# Nanobody binding to a bacterial cupin

The target is a cupin domain-containing protein from bacteria. The site lies across a few strands, a short helix and the loops around them, where acidic residues mix with hydrophobic patches.

Target sequence: MIHFFKEALEKLDGDRIYRLTAELKERIGMREQNDLLEIMEYTKEGYSPVIDFGTWRVAILNYCEELEPRNIHKFQKHEETDEIFVLLKGECILYVAEGTDTVGTIYSQSMEKNKLYNVKKSTWHSHTLSRDTMVLIVENRDTDLSNSPEIELTEEQRRFLAAAVVQRTKNDY

Starting nanobody (VHH): DVQLQESGGGLVQAGGSLRLSCAASGSISLIPNAGWWRQAPGKEREFVARIDWRGRTKLADSVKGRFTISIDSAENTLALQMNRLKPEDTAVYYCFAERFRSYWGQGTQVTVSS

Modelled complex:
């Protein structure tokens, strides 16, 4: 009655045996690769965590329409974590600002590959991405809206962000 | 964009239960953080509960042991099960989702009578 699995495996060629083996592993509920080495990717739009452990979390940030300069209307700060940004491909501008309860002077920083950018705890920040951008992010695992206030930008501040994107395009030739 | 719509609010006697639901315009299980905040009359909006991308939950101290947050993937909804309700739980309850900015529903009224 249950010898069906053995005969199915023995009667298959390499490609079919490979496919059935993967199905059998999934049906018994264990993937040995995940027990020793976790391999994760995120290729869809926007932000997703991909790995966490202990107190830290690694995420991928890809382009999405919400990150177009005209759609950036808020800054955020994280009161319980620094936030590390690493440019993997494409182009990204980081914005950080002075201020505690308001957004003061805004600074822009065009990211470079092979550099780590650590936005310090409780620093107002945002970012703009080119369409092909992928950024790696590291921060505390328990970062969420309850410890990460947001603040609306003024029209003048929004114009500053838009201007920084235009200037980057001219300088990148 | 994420669009959120709450349901399940109403009037209930102290000690009773309610289940709030929040429907999302996209898959709720793909949202890194989703949850509930509430606002009582004359007070600031306060955190209630959230569930993260791994299914880990965080609840405010005032609701621990009474409220449970969950995702129903089949119905694509976020739920808040509220048990042993108290008059001080009376508030408008807002569903939220967080990707790289927050998205909010319109809110649903919960009223707990003595």
């Amino acid at each position: 009655m249950i010898h069906f699995f053995k005969e199915a495996l023995e009667k298959l060629d390499g490609d079919r045996i490979y496919r059935l083996t993967a199905e059998l592993k999934e049906r018994i509920g264990m993937r040995e690769q995940n027990d020793l080495l976790e391999i994760m990717e995120y290729t869809k739009e926007g932000y997703s965590p991909v790995i966490d452990f202990g107190t830290w979390r690694v995420a991928i940030l890809n382009y999405c329409e919400e990150l177009e300069p005209r759609n950036i209307h808020k800054f955020q700060k994280h009161e319980e974590t620094d936030e590390i940004f690493v440019l993997l491909k494409g182009e990204c501008i980081l914005y950080v600002a002075e201020g505690t309860d308001t957004v003061g002077t805004i600074y822009s920083q065009s990211m470079e590959k092979n550099k780590l950018y650590n936005v310090k705890k409780s620093t107002w920040h945002s970012h703009t991405l080119s369409r092909d951008t992928m950024v790696l992010i590291v921060e505390n695992r328990d970062t969420d809206l309850s410890n990460s206030p947001e603040i609306e930008l003024t029209e003048e501040q929004r114009r500053f962000l838009a201007a920084a994107v235009v200037q980057r395009t001219k300088n990148d030739y | 964009d994420v669009q959120l719509q709450e349901s399940g609010g109403g009037l209930v006697q102290a000690g009773g239960s309610l289940r709030l639901s929040c429907a999302a315009s996209g898959s709720i299980s793909l949202i890194p953080n989703a949850g509930w905040w509430r606002q009582a009359p004359g007070k600031e909006r306060e955190f209630v509960a959230r569930i993260d991308w791994r299914g880990r939950t965080k609840l405010a101290d005032s609701v621990k042991g009474r409220f449970t947050i969950s995702i129903d993937s089949a119905e694509n909804t976020l739920a808040l099960q509220m048990n042993r309700l108290k008059p001080e739980d009376t508030a408008v309850y807002y569903c939220f989702a967080e990707r790289f900015r927050s998205y909010w529903g319109q809110g649903t009224q919960v009223t707990v009578s003595s």

All structures and outcomes here are computed, with each effect on binding predicted by a computational interface score rather than measured. Residues are numbered sequentially along each chain, not by an antibody scheme. All swaps are in the nanobody. Each mutant is built on and compared with the parent sequence, the best design so far, and its swaps are carried forward only if it ranks better.

## CDR2 and the target strand around Asp52

The mutant with W53E and S102R scores far below the parent sequence. In the parent, CDR2 Trp53 lies against target Pro49, Val50 and Ile51 and hydrogen-bonds to target Asp52, while CDR3 Ser102 hydrogen-bonds to target Glu150. The mutant has no reliable pose, but glutamate seems a poor match for a hydrophobic patch beside an acid.

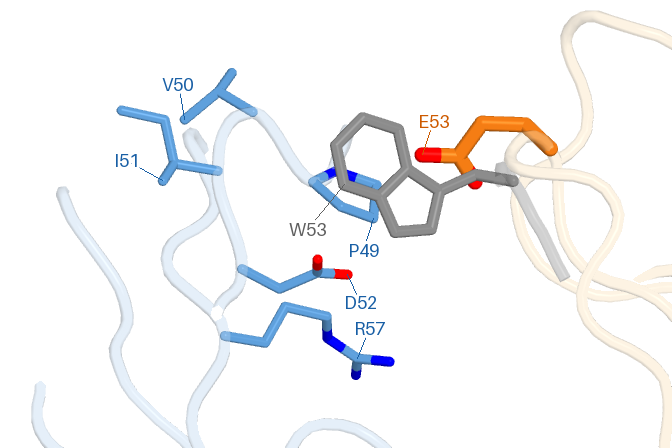
W53E, overlaid on the parent's pose near target Pro49, Ile51 and Asp52, with the old side chain gray, the new one orange and target residues blue. These views use one predicted model apiece and draw its polar contacts as dashes; the text counts only contacts that most of the models share.

With R54S and R56L, predicted affinity falls. Both CDR2 arginines form salt bridges to target Asp52, and Arg54 also reaches target Glu38. Serine and leucine only graze the surface, and new salt bridges elsewhere in the shifted pose apparently do not compensate.

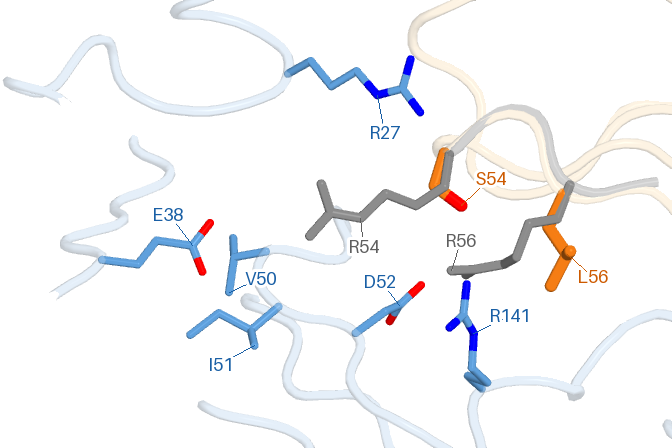
R54S and R56L near target Glu38, Asp52 and Arg141.

Combining R50K, W53L and R99Y is strongly disfavored by the calculation. CDR2 Arg50 pairs with target Asp142 and Asp144 in the parent, whereas CDR3 Arg99 makes little contact. Lysine keeps the charge and leucine stays hydrophobic, so side-chain shape may matter too, though no dependable pose is available to check this.

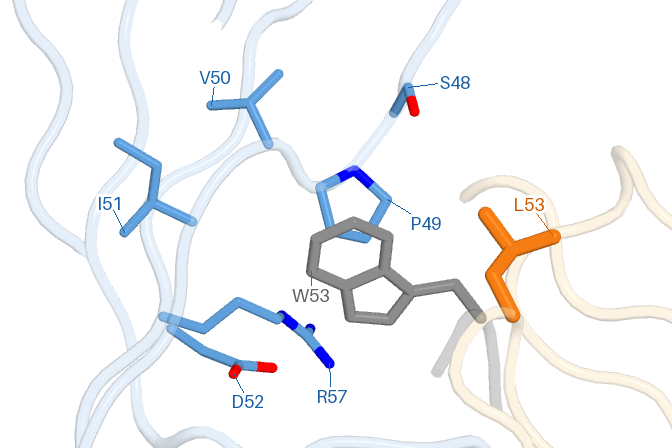
W53L, overlaid on the parent's pose beside target Pro49, Val50 and Ile51.

## CDR3 and the helix at target Glu66 and Leu67

R50E, E98R and F100W together rank far worse. Binder Glu50 now faces target Asp144, turning attraction into likely repulsion. In CDR3, Glu98 gives up its hydrogen bond to the target Leu145 backbone, and the arginine replacing it sits near target Arg57. Trp100 retains the phenylalanine's packing on target Glu66 and Leu67, but binder Trp53 slips off Val50 and Ile51.

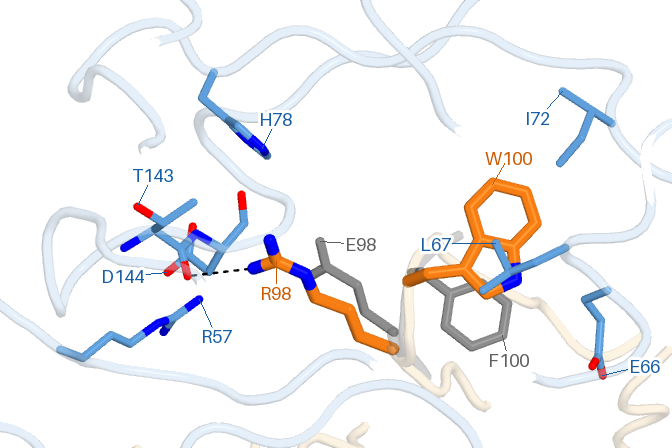
F100W and E98R among target Arg57, Glu66, Leu67 and Asp144.

Predicted affinity falls steeply for R56Y with R99Y and F100S. The swaps remove the charge that pairs with target Asp52 and the ring that covers target Cys64, Glu66 and Leu67. Either loss could matter, and the mutant cannot be placed with confidence.

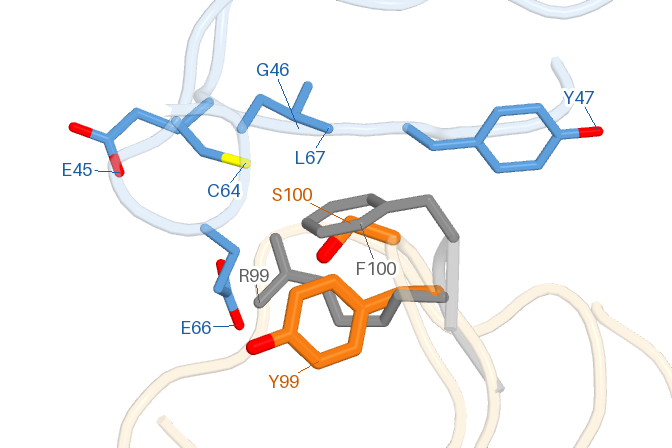
F100S and R99Y, overlaid on the parent's pose near target Tyr47, Cys64, Glu66 and Leu67.

The pair R56T and F100L is expected to reduce affinity greatly. Binder Leu100 still finds hydrophobic partners in target Tyr47, Leu61 and Leu67. Thr56, however, makes no lasting contact in place of the Asp52 salt bridge, and binder Trp53 leaves Ile51, suggesting a loosened CDR2.

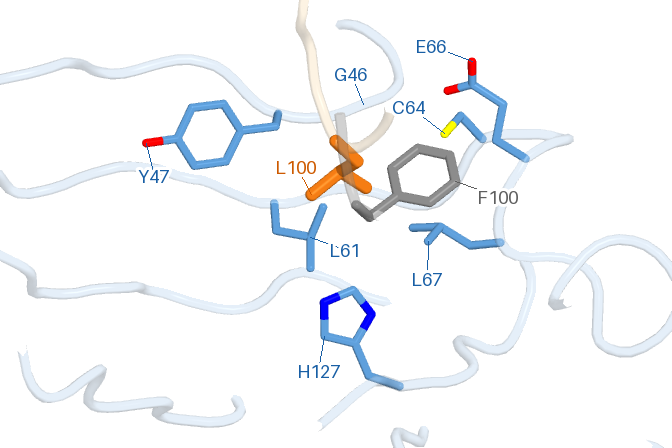
F100L near target Tyr47, Leu61 and Leu67.

## Contacts spread across the three loops

A mutant carrying P32L, N33V and R54S ranks much worse. In the parent's CDR1, Pro32 rests on target Tyr47 and Pro49, and Asn33 is barely engaged. Losing the Arg54 salt bridges to target Glu38 and Asp52 is a plausible cost, but the uncertain pose leaves the cause open.

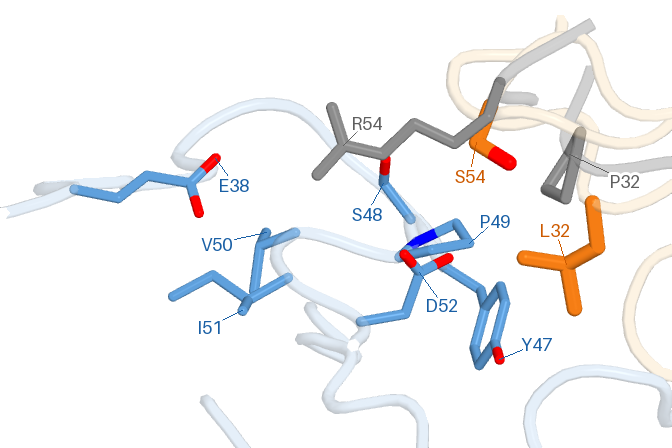
R54S and P32L, overlaid on the parent's pose near target Glu38, Tyr47, Pro49 and Asp52.

The calculation disfavors E98Q with R101G. Binder Gln98 keeps the backbone hydrogen bond to target Leu145 but no longer lies against Asp144. CDR3 position 101 has little contact before or after, although glycine may make the loop more flexible. The pose shifts, and binder Arg50 loses target Asp142.

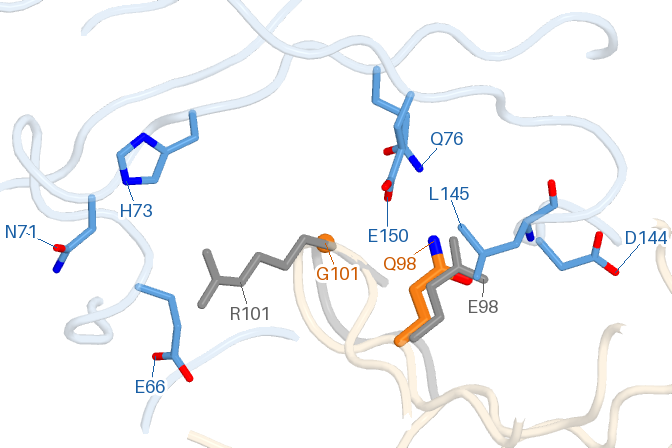
E98Q and R101G near target Asp144, Leu145 and Glu150.

K58S, E98R and F100H score well below the parent sequence. Serine cannot reproduce the salt bridge from CDR2 Lys58 to target Asp144, and the glutamate that holds target Leu145 is gone too. No trustworthy pose emerges, so the histidine's effect at binder position 100 is unknown.

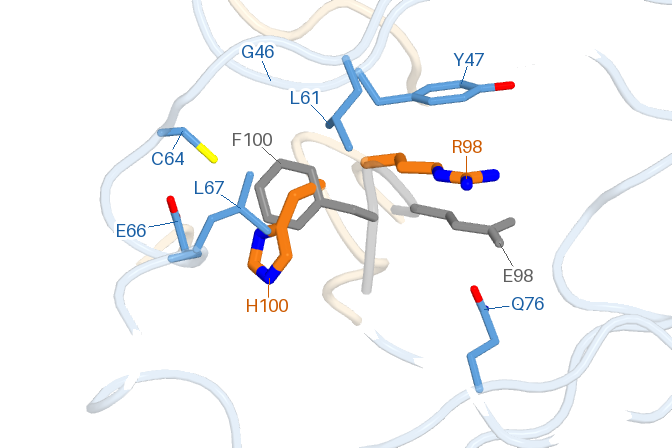
F100H and E98R, with target Cys64, Glu66 and Leu67 drawn.

For P32L, R56G and R101F, predicted affinity drops sharply. Binder Phe101 gains packing on target Glu66 and Lys74, but Leu32 keeps only Tyr47, and Gly56 has no side chain to offer Asp52. Binder Trp53 also leaves target Val50 and Ile51, so the new CDR3 contacts seem outweighed.

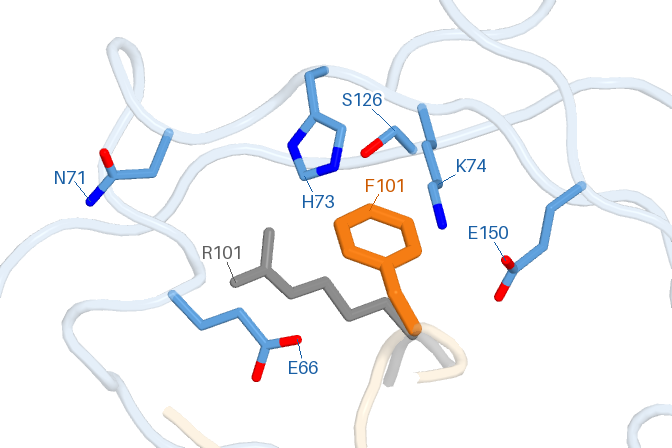
R101F near target Glu66, His73 and Lys74.

The mutant with F96Y and R101M ranks better and becomes the parent sequence. At the base of CDR3, Tyr96 sits against target Leu145 just as phenylalanine does, and Met101, like arginine, hardly reaches the target. The pose shifts, but these contacts do not explain the gain or show which swap supplies it.

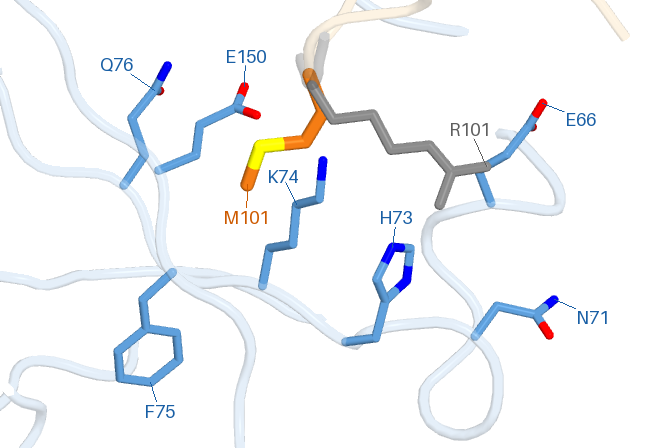
R101M near target Glu66, His73 and Glu150.

## CDR2 and the loop around target Asp144

R50Y with K58R is expected to reduce affinity. Both original CDR2 residues form salt bridges to target Asp144, and Lys58 also hydrogen-bonds to Ser146. Neither replacement keeps a stable contact, even though Arg58 is still positive. Binder Pro32 leaves target Tyr47 and Pro49 as well, and added CDR3 contacts appear insufficient.

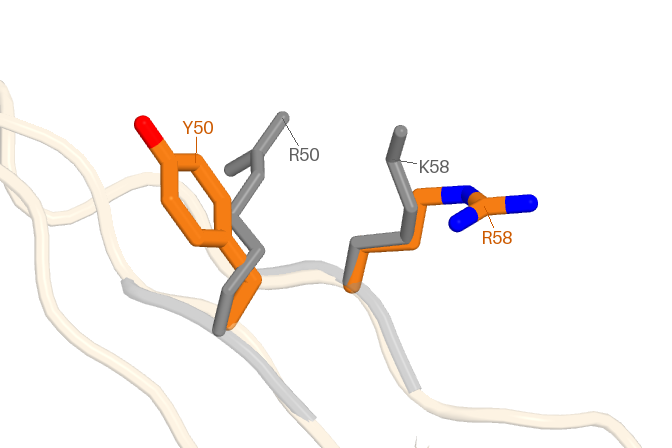
K58R and R50Y, with the parent overlaid on the new pose and no target residue close enough to draw.

The combination R50N, R56E and F100K ranks worse. It does form new salt bridges, from binder Glu56 to target Arg141 and from binder Lys100 to target Glu83. These seem a poor exchange for the links from Arg50 to target Asp144 and from Arg56 to target Asp52, especially as binder Trp53 loses Ile51.

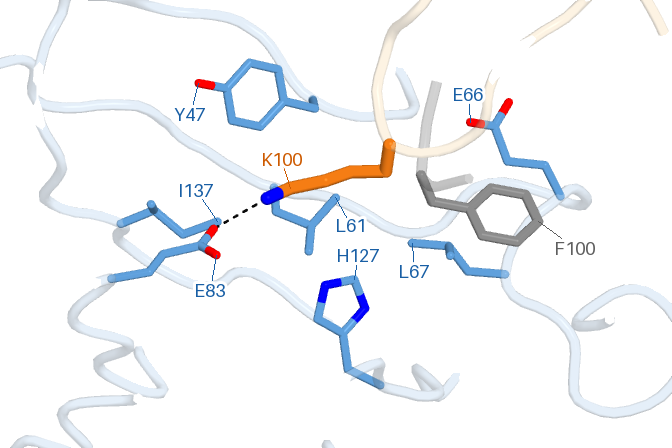
F100K near target Tyr47, Leu67 and Glu83.

## CDR1, CDR3 and the target's Lys44 to Pro49 stretch

L30M, R56Y and R99L are heavily disfavored in the calculation. Binder positions 30, in CDR1, and 99 make only glancing contact before and after. The clearer change is in CDR2: Tyr56 leans on target Arg141 but cannot form a salt bridge to Asp52, and binder Arg54 loses its own bridge to that acid.

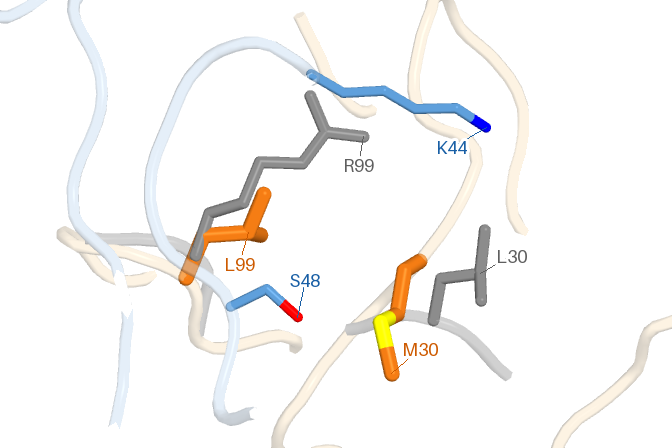
L30M and R99L, with target Lys44 and Ser48 drawn.

Swapping in L30H and Y96K gives a score far below the parent's. Binder His30 gains packing on target Tyr42 and a hydrogen bond to Ser48. Lys96 still touches target Leu145 but brings a charge to a hydrophobic contact, which may be costly. Binder Asn33 and framework Trp37 also lose contacts with that target loop.

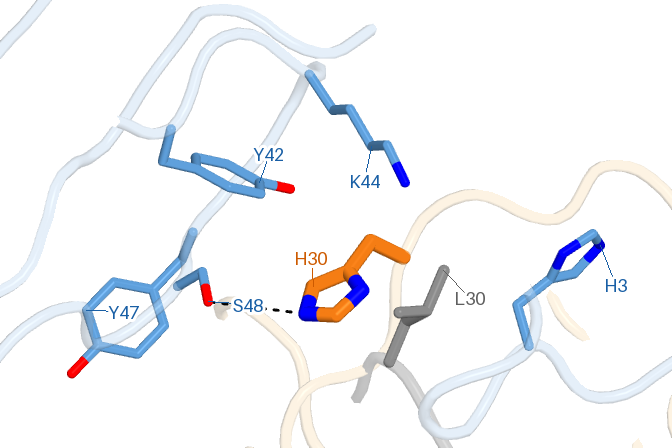
L30H near target Tyr42, Lys44 and Ser48.

Together, P32Y, F100H and Y103R are expected to enhance affinity, and all three pass into the parent sequence. Binder Tyr32 preserves the packing on target Tyr47 and Pro49, and His100 that on Cys64 and Leu67. In CDR3, Arg103 turns a marginal contact with target Glu66 into a salt bridge, while Arg99 gains one to Glu45. Better charge pairing may outweigh contacts lost by binder Asn33 and Trp53, though no swap is isolated.

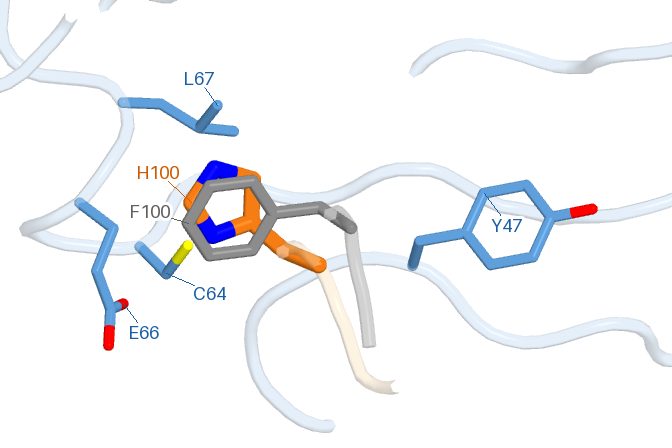
F100H near target Cys64, Glu66 and Leu67.

With N33S, E98I and M101L, the design ranks far worse. Isoleucine cannot make Glu98's side-chain hydrogen bond to the target Leu145 backbone and scarcely reaches that residue. Binder Ser33 has no persistent contact, Leu101 moves from target Glu66 to Lys74, and Lys58 loses target Asp144. A weaker hold on the Asp144 loop is a likely cause.

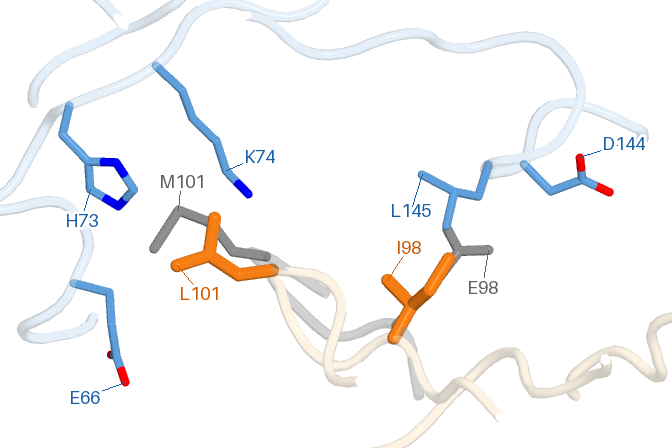
M101L and E98I near target Glu66, Lys74, Asp144 and Leu145.

Predicted affinity falls with L30Y, N33V and R54H. Binder Tyr30 rests on target Tyr42 and Lys44, and Val33 on target Asp144. His54, probably mostly neutral, gives up the salt bridges to target Glu38 and Asp52, and binder Lys58 loses Asp144. The added packing apparently cannot replace these charge pairs.

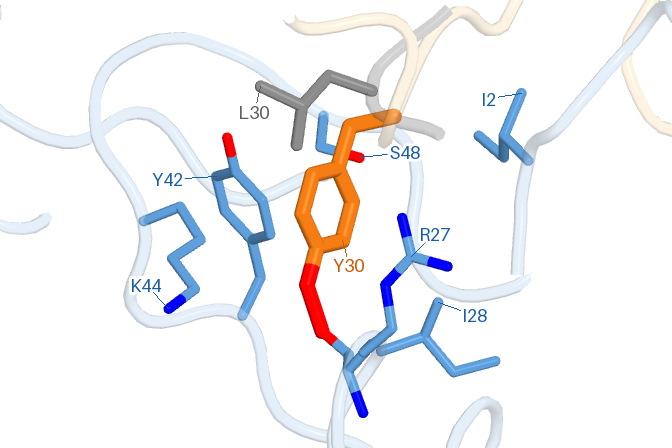
L30Y near target Tyr42, Lys44 and Ser48, with the parent overlaid on the new pose.

## The whole interface

The best design carries P32Y, F96Y, F100H, R101M and Y103R. It ranks better than the starting nanobody, and its predicted interface is moderately confident.

Final sequence: DVQLQESGGGLVQAGGSLRLSCAASGSISLIYNAGWWRQAPGKEREFVARIDWRGRTKLADSVKGRFTISIDSAENTLALQMNRLKPEDTAVYYCYAERHMSRWGQGTQVTVSS

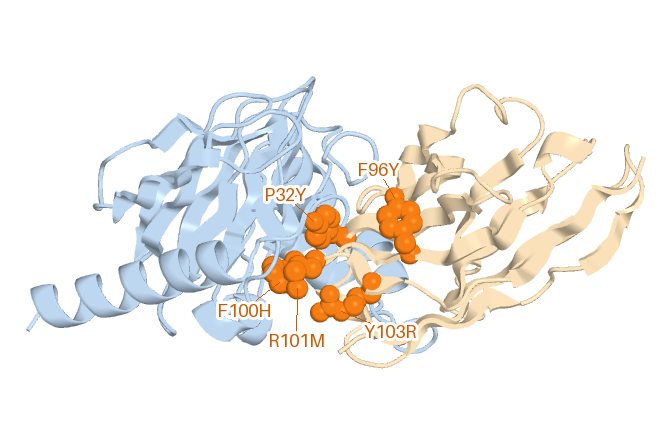
The final complex, with the target pale blue, the binder pale orange and side chains that differ from the start as orange spheres.

The predictions favor a binder that meets this target's acids with positive side chains. In CDR2, Arg54 and Arg56 serve target Asp52, Arg54 also serves Glu38, and Arg50 and Lys58 hold Asp144. In CDR3, Arg99 and Arg103 pair with target Glu66, and Arg99 with Glu45 too.

Between these charges, the calculation favors rings on the hydrophobic patches: binder Trp53 over target Pro49 to Ile51, Tyr32 on Tyr47 and Pro49, and His100 on Cys64 and Leu67. Target Leu145 is best matched by an aromatic residue at binder position 96, framework Trp37 and Trp104, and a backbone hydrogen bond from Glu98.

Because every mutant combines swaps, these preferences remain inferences. The predictions argue against replacing Trp53, Glu98 or the basic residues of CDR2, even conservatively, against a charge at position 96, and against gaining packing at the rim at the expense of the salt bridges to target Asp52 and Asp144.